# How a helical minibinder meets a DUF5615 protein

Our starting design is a 70-residue minibinder that lays two helices against a bacterial DUF5615 domain-containing protein. Nothing here has been made or assayed; structures and binding effects alike are predictions.

The target: MKFLLDVLVERAIAEWLREEGYDVVEVREIDSHLPDSAILQVALQENRIIITMDKDFGELAVRQGHSHCGIIRLPDVTILARKALLQSILQNRSDALSKGALITVGRQKIRIRYR

The starting binder: NQEEIKELEDAFESLILLHVYVVESTMEAISKKYGGKEAEKEKKRALKILDKILEAMVKIYNALKKALKQ

Helix 1 lies along the target's helical face, from A84 to R93, and reaches the loops around V77 and Q108. Helix 2 covers the target's T78, L80 and A81. Throughout, residues numbered 75 or higher are the target's, and the rest are the binder's. Each design is built on, and compared with, the best so far, our baseline.

## The loops and the L80 patch

Binder Y21 rests against target Q108, while Y61 grazes Q91. Would you expect Y21→E/Y61→M to raise or lower binding? Lower it, the prediction says. E21 hydrogen-bonds to Q108 and E24 gains a salt bridge with R107, but M61 finds no lasting partner and E9 loses its hydrogen bond to Q91. Perhaps the new polar links cannot repay the loss of aromatic surface.

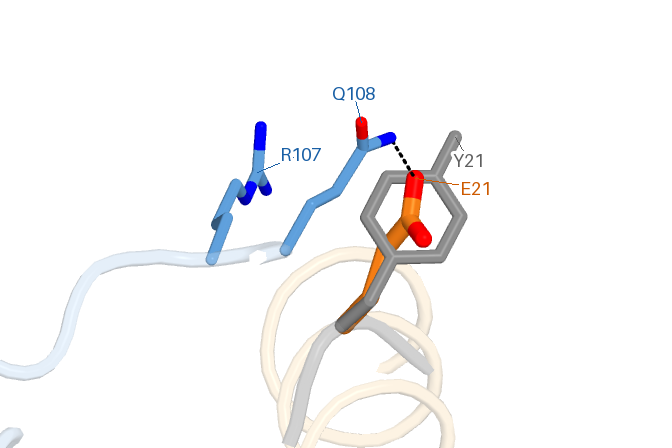
Y21→E beside target R107 and Q108, with the old side chain gray, the new one orange and target residues blue. The close-ups each come from a single predicted structure, whose polar contacts are dashed; the text follows the consensus of the predictions, so the two can differ.

E24 only brushes target P75, and E55 leans on L80. Is E24→D/E55→D predicted to strengthen or weaken binding? To weaken it greatly, leaving no reliable pose. Both charges survive, so reach may matter, or aspartate's poorer fit in a helix.

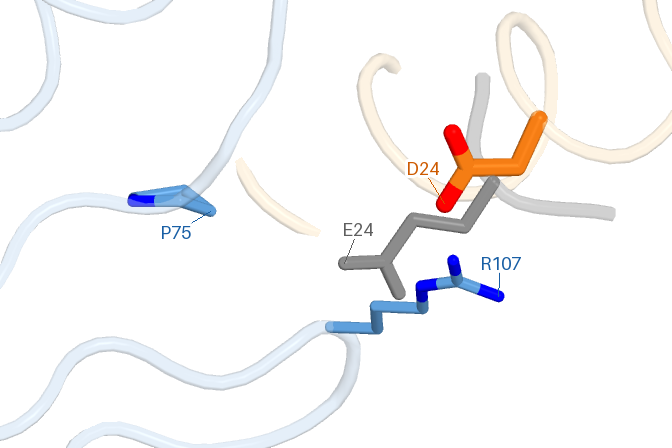
E24→D near target P75 and R107.

T26 has no steady partner on the target, while L54 sits against L80 and A81. Is T26→S/L54→V a gain or a loss? A predicted gain, and our new baseline. V54 touches the same pair and S26 stays out of the interface, so the contacts do not explain it.

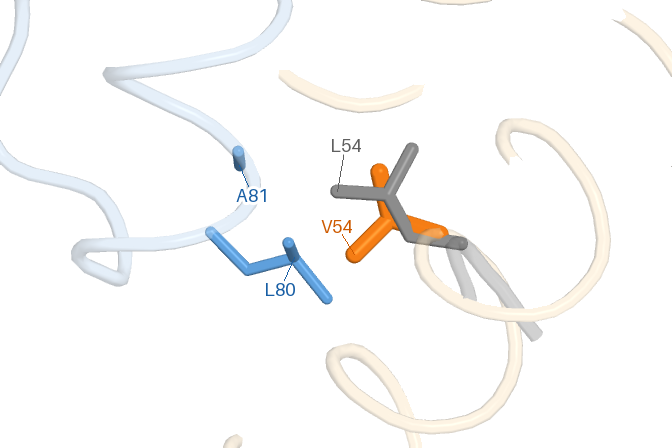
L54→V with target L80 and A81.

L17 lies against target Q108, K109 and I110, while D51 hydrogen-bonds to T78 and touches L80. Is L17→F/D51→E worth making for tighter binding? Yes, by prediction, and both substitutions carry forward. F17 keeps leucine's partners and adds L85 and R107, while E51 retains only L80. The binder shifts, bringing F12 and I16 onto S88 and costing E13 its hydrogen bonds to S88 and N92. The ring plausibly fills the space between the target's helix and loop better, though its contribution is not isolated.

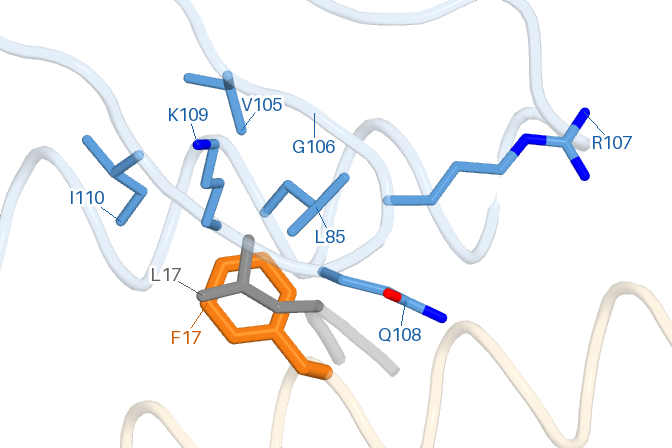
L17→F among target L85 and V105 through I110.

In this pose E51 touches L80, and V54 hardly reaches L80 or A84. Should going back, with E51→D/V54→L, raise or lower binding? Neither; predicted binding is about level, and the baseline stands. L54 meets L80 and A81, but D51 does not recover its bond to T78. Contacts gained and lost along helix 1 may cancel out.

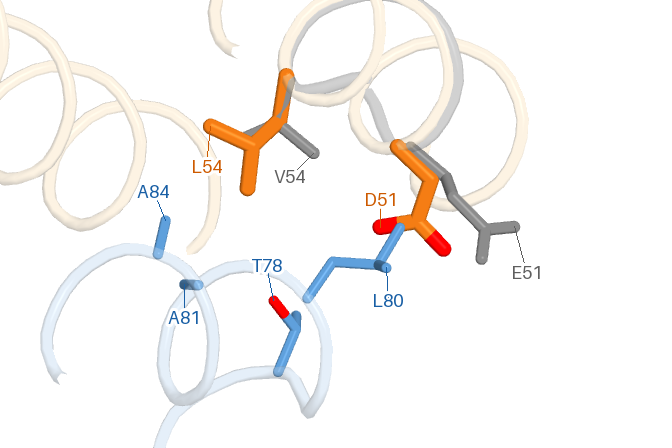
E51→D/V54→L near target T78, L80, A81 and A84, with the old binder laid onto the new pose.

V23 nestles against target T78 and A81. E24 now lies on V77 and T78, hydrogen-bonding to the threonine's backbone and side chain. Does V23→Y/E24→M strengthen or weaken binding? It is predicted to weaken it sharply, and no convincing pose emerges. Methionine cannot replace those hydrogen bonds, and tyrosine may be too large for valine's place.

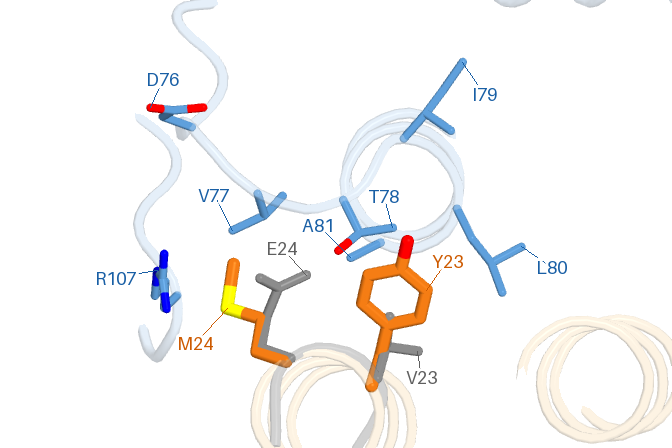
V23→Y/E24→M laid onto the earlier design's pose, beside target D76 through A81 and R107.

H19 touches target L80, and V54 still only skims L80 and A84. Would you call H19→F/V54→L a gain or a loss? A computed gain, and it becomes the baseline. F19 spans L80 and A84, L54 settles on A84, and E51 gains a salt bridge to K83. Fuller nonpolar cover probably suits this leucine and alanine patch, though either substitution could be responsible.

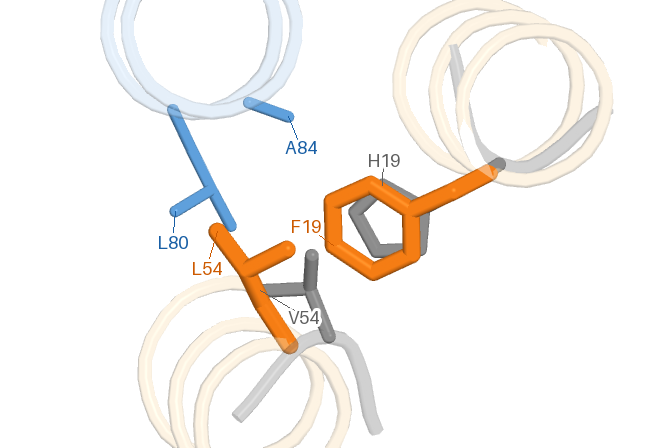
H19→F/V54→L with target L80 and A84.

## From R93 across to T78

E13 forms a salt bridge with target R93 and touches I110, while L47 rests on T78 and L80. Is E13→A/L47→T worth synthesizing? No, it is expected to bind worse. A13 merely grazes S88, as T47 does L80. Both shorter side chains seem to fall short of their partners, and alanine offers R93 no charge.

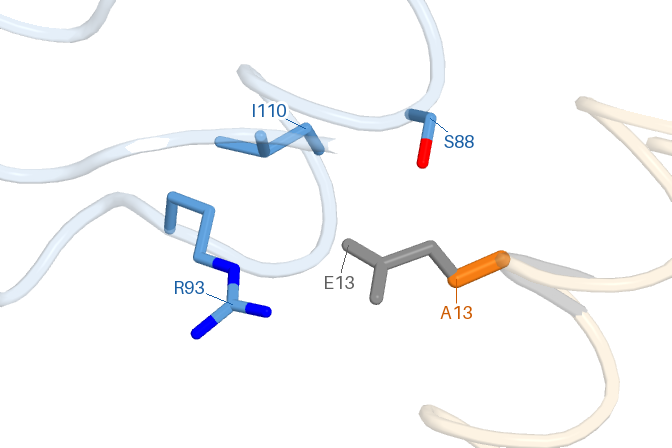
E13→A near target S88, R93 and I110.

Both E24, with its hydrogen bonds, and L47 contact target T78. Would E24→F/L47→Y raise or lower binding? Lower it a great deal, as modelled. Y47 keeps leucine's partners, but F24 leaves V77 and T78 and only brushes R107. The likeliest cost is the pair of hydrogen bonds, which a phenyl ring cannot supply.

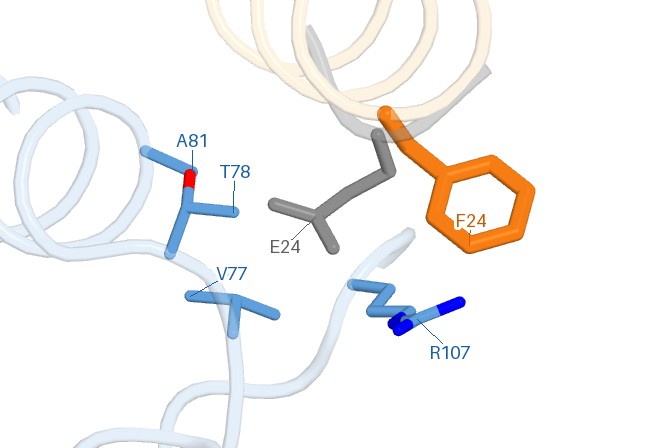
E24→F with target V77, T78, A81 and R107.

E9 touches target N92, and F17 sits between L85 and the stretch from R107 to I110. Is E9→S/F17→M predicted to strengthen or weaken binding? To weaken it severely, with no trustworthy pose to inspect. Flexible methionine may be a poor stand-in for a flat ring, and serine may loosen the helix.

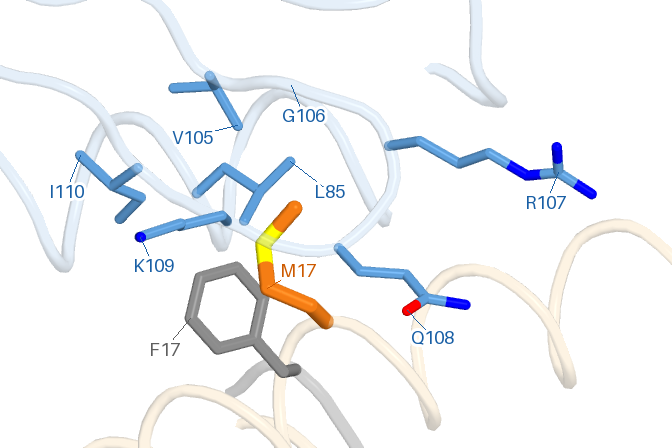
F17→M among target L85 and V105 through I110.

F12 hovers at the edge of S88, Q91 and N92, while L47 covers T78 and L80. Is F12→S/L47→W a gain or a loss? A predicted loss. S12 just reaches N92, and W47 trades T78 for I79. V23 also loses T78, and the E51 bridge to K83 breaks, suggesting that the bulky indole may disturb its neighbours.

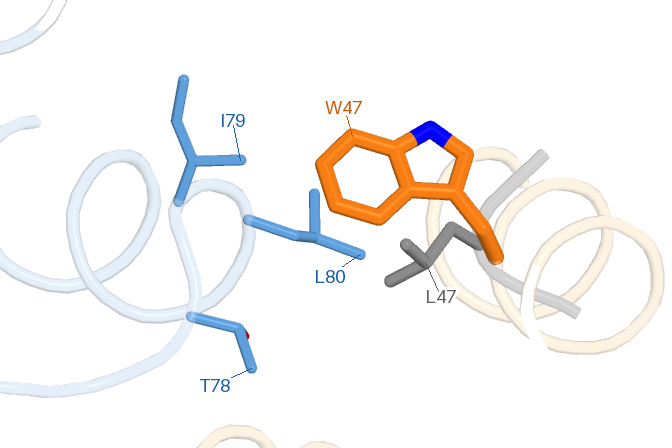
L47→W beside target T78, I79 and L80.

Take that lightly engaged F12 again, along with E13, the partner of target R93. Is F12→Y/E13→P worth making? No, its predicted binding is far worse. Y12 gains a footing on S88, but the salt bridge disappears, F19 leaves A84 and E24 loses a hydrogen bond to T78. Proline lacks the backbone NH that a helix needs, which could explain why the damage spreads.

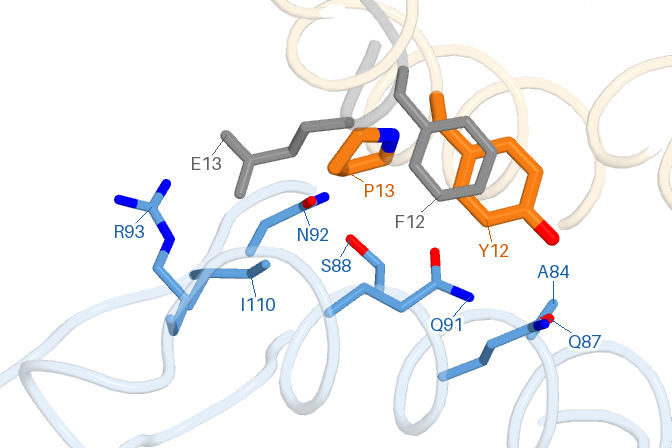
F12→Y/E13→P with target residues including S88, R93 and I110.

With E9 against N92 and E13 paired to R93, should E9→D/E13→R raise or lower binding? Lower it, according to the prediction. D9 still touches N92 and R13 still touches I110, but a positive charge now sits close to R93, and Y61 loses its hydrogen bond to N92. Repulsion in place of attraction is the natural suspect.

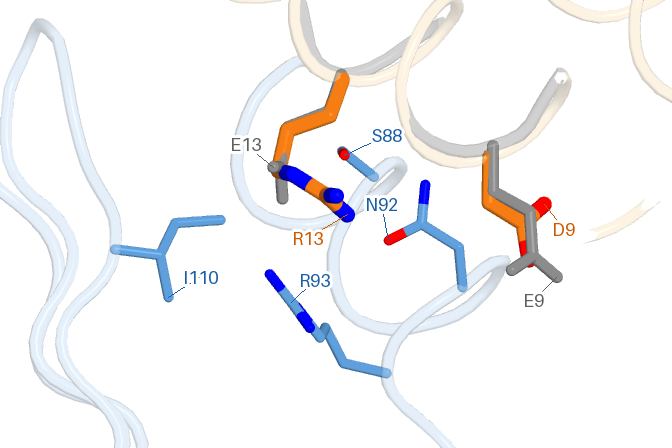
E9→D/E13→R near target S88, N92, R93 and I110.

## Along the helical face and its edges

F17 bridges target L85 and the Q108 loop, while F19 covers L80 and A84. Does F17→V/F19→V strengthen or weaken binding? It is predicted to weaken it drastically, and the binder cannot be placed with confidence. Nonpolar character alone appears insufficient: valine is much shorter than phenylalanine, and its branching is awkward in a helix.

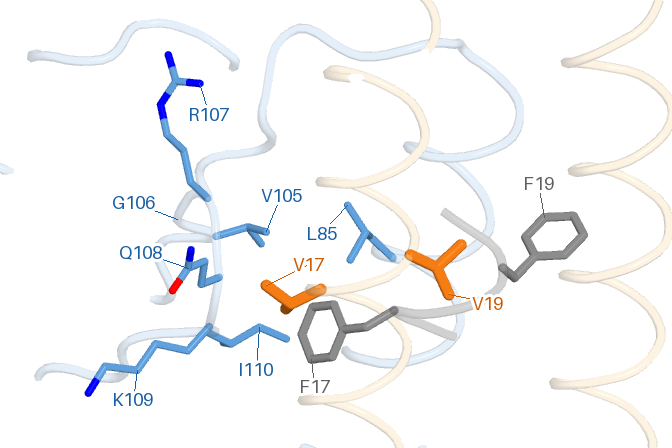
F17→V/F19→V, with target L85 and V105 through I110 drawn.

Y61 leans on target Q91 and hydrogen-bonds to N92, and N62 hydrogen-bonds to Q91. Is Y61→L/N62→L a gain or a loss? A wash, as computed, so the baseline stays. L61 keeps Q91, which L62 scarcely reaches. Both hydrogen bonds go, but K65 now bonds to N92 and the backbone of Q91, perhaps making up the difference.

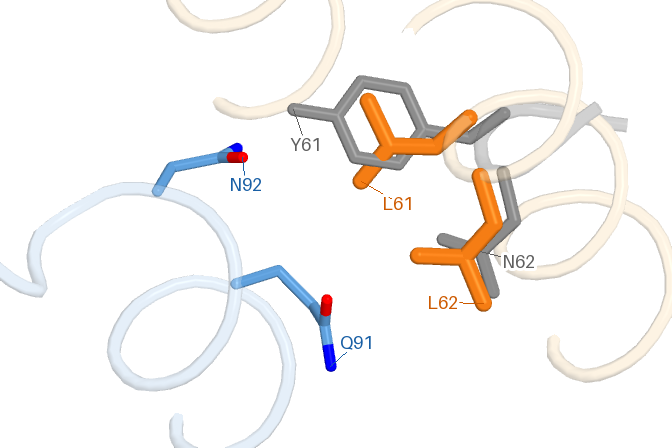
Y61→L/N62→L beside target Q91 and N92.

I16 fits against target A84, L85 and S88, next to F17 and its broad loop contact. Is I16→L/F17→L worth synthesizing? No, it is expected to bind far worse. L16 keeps only S88, and L17 only Q108. Neither holds L85, which suggests that this pose depends on the shape of these side chains.

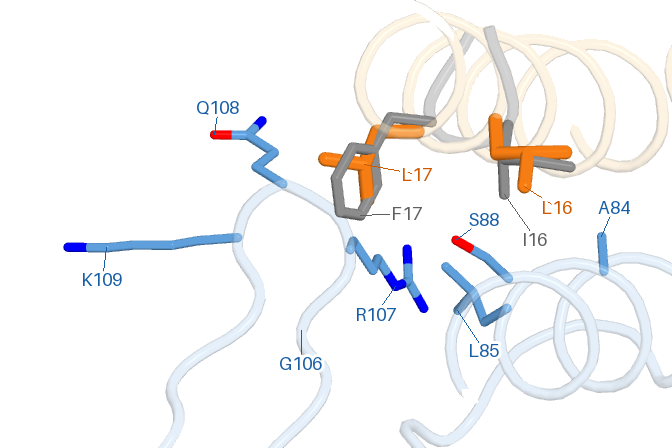
I16→L/F17→L among target A84, L85, S88 and G106 through K109.

E24 grips target T78, while K65 sits at the fringe of Q91 and N92. Would E24→D/K65→R, which preserves both charges, raise or lower binding? Lower it, the modelling suggests. D24 gives up V77 and T78 for a salt bridge with R107, and R65 hardly meets N92. Aspartate is probably too short for the T78 hydrogen bonds, and the new bridge seems a poor exchange.

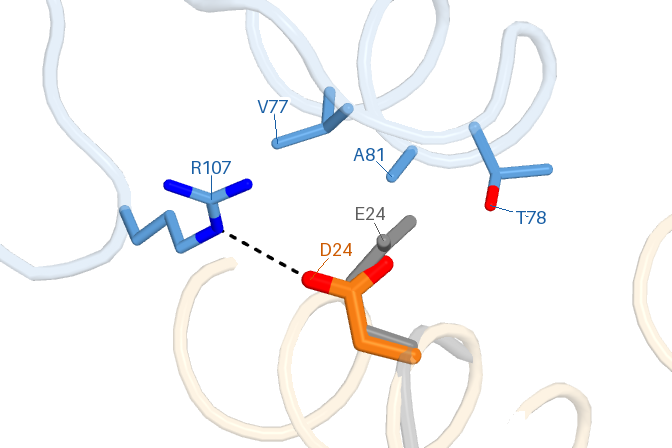
E24→D with target V77, T78, A81 and R107.

E51 touches L80 and pairs with K83, while Y61 engages Q91 and N92. Is E51→A/Y61→V predicted to strengthen or weaken binding? Neither; it stays about the same, and we keep the baseline. A51 still meets L80, V61 grazes Q91, and F12 moves onto Q91. The lost salt bridge and hydrogen bond appear dispensable, perhaps because water competes for both.

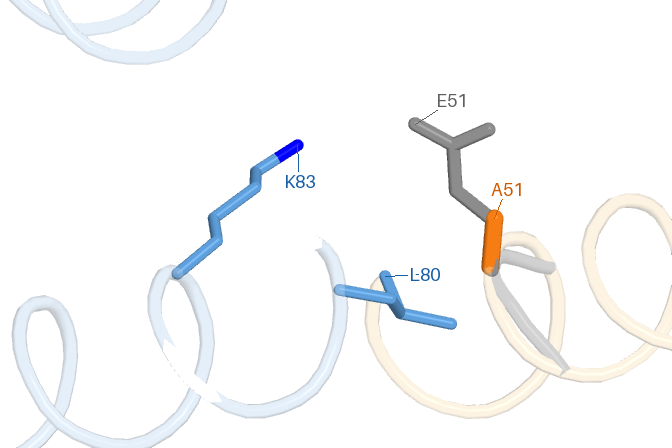
E51→A beside target L80 and K83.

I16 and F19 share target A84, with I16 also on L85 and S88, and F19 on L80. Is I16→Q/F19→H a gain or a loss? A large predicted loss. Q16 hydrogen-bonds to the backbone of A84 and keeps S88 but loses L85, while H19 holds only L80. Polar side chains likely pay too much to shed water against this mostly nonpolar surface.

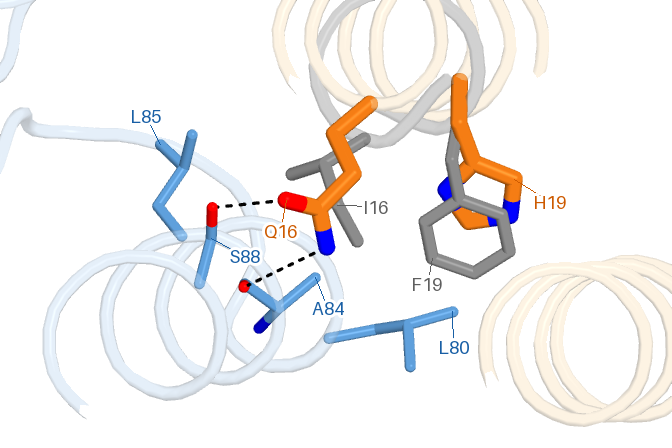
I16→Q/F19→H with target L80, A84, L85 and S88.

## The whole interface

The best design carries L17→F/H19→F/T26→S/D51→E, with position 54 back at leucine. It is predicted to bind far better than the start, through a confidently modelled interface.

Its sequence: NQEEIKELEDAFESLIFLFVYVVESSMEAISKKYGGKEAEKEKKRALKILEKILEAMVKIYNALKKALKQ

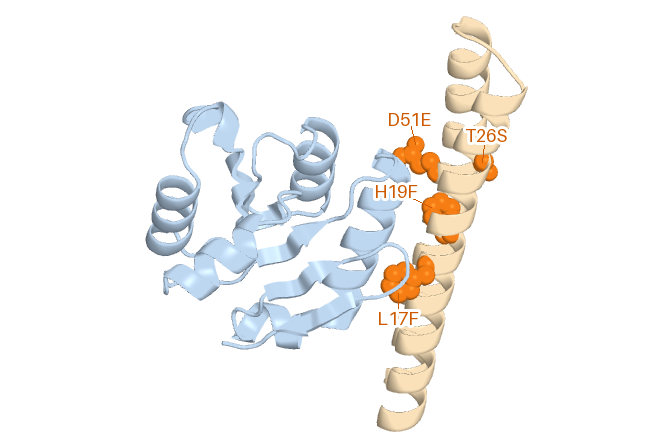
The final complex, with the target pale blue, the binder pale orange and side chains that differ from the start as orange spheres.

So what does this target want? The predictions favor a nonpolar core on helix 1: isoleucine at 16 against target A84 and L85, phenylalanine at 17 between L85 and the Q108 loop, and phenylalanine at 19 over L80 and A84. They favor a glutamate on either side, E13 to pair with R93 and E24 to hydrogen-bond with T78, and a compact valine at 23. On helix 2, leucine is preferred at 47, while 51, 54, 61 and 62 look more forgiving.

Because the substitutions come in pairs, each of these preferences is an inference. With that caution, the predictions argue against smaller or more polar core residues, against alanine, proline or a positive charge at 13, and against shortening E24 or making it nonpolar, even when a new contact appears in return.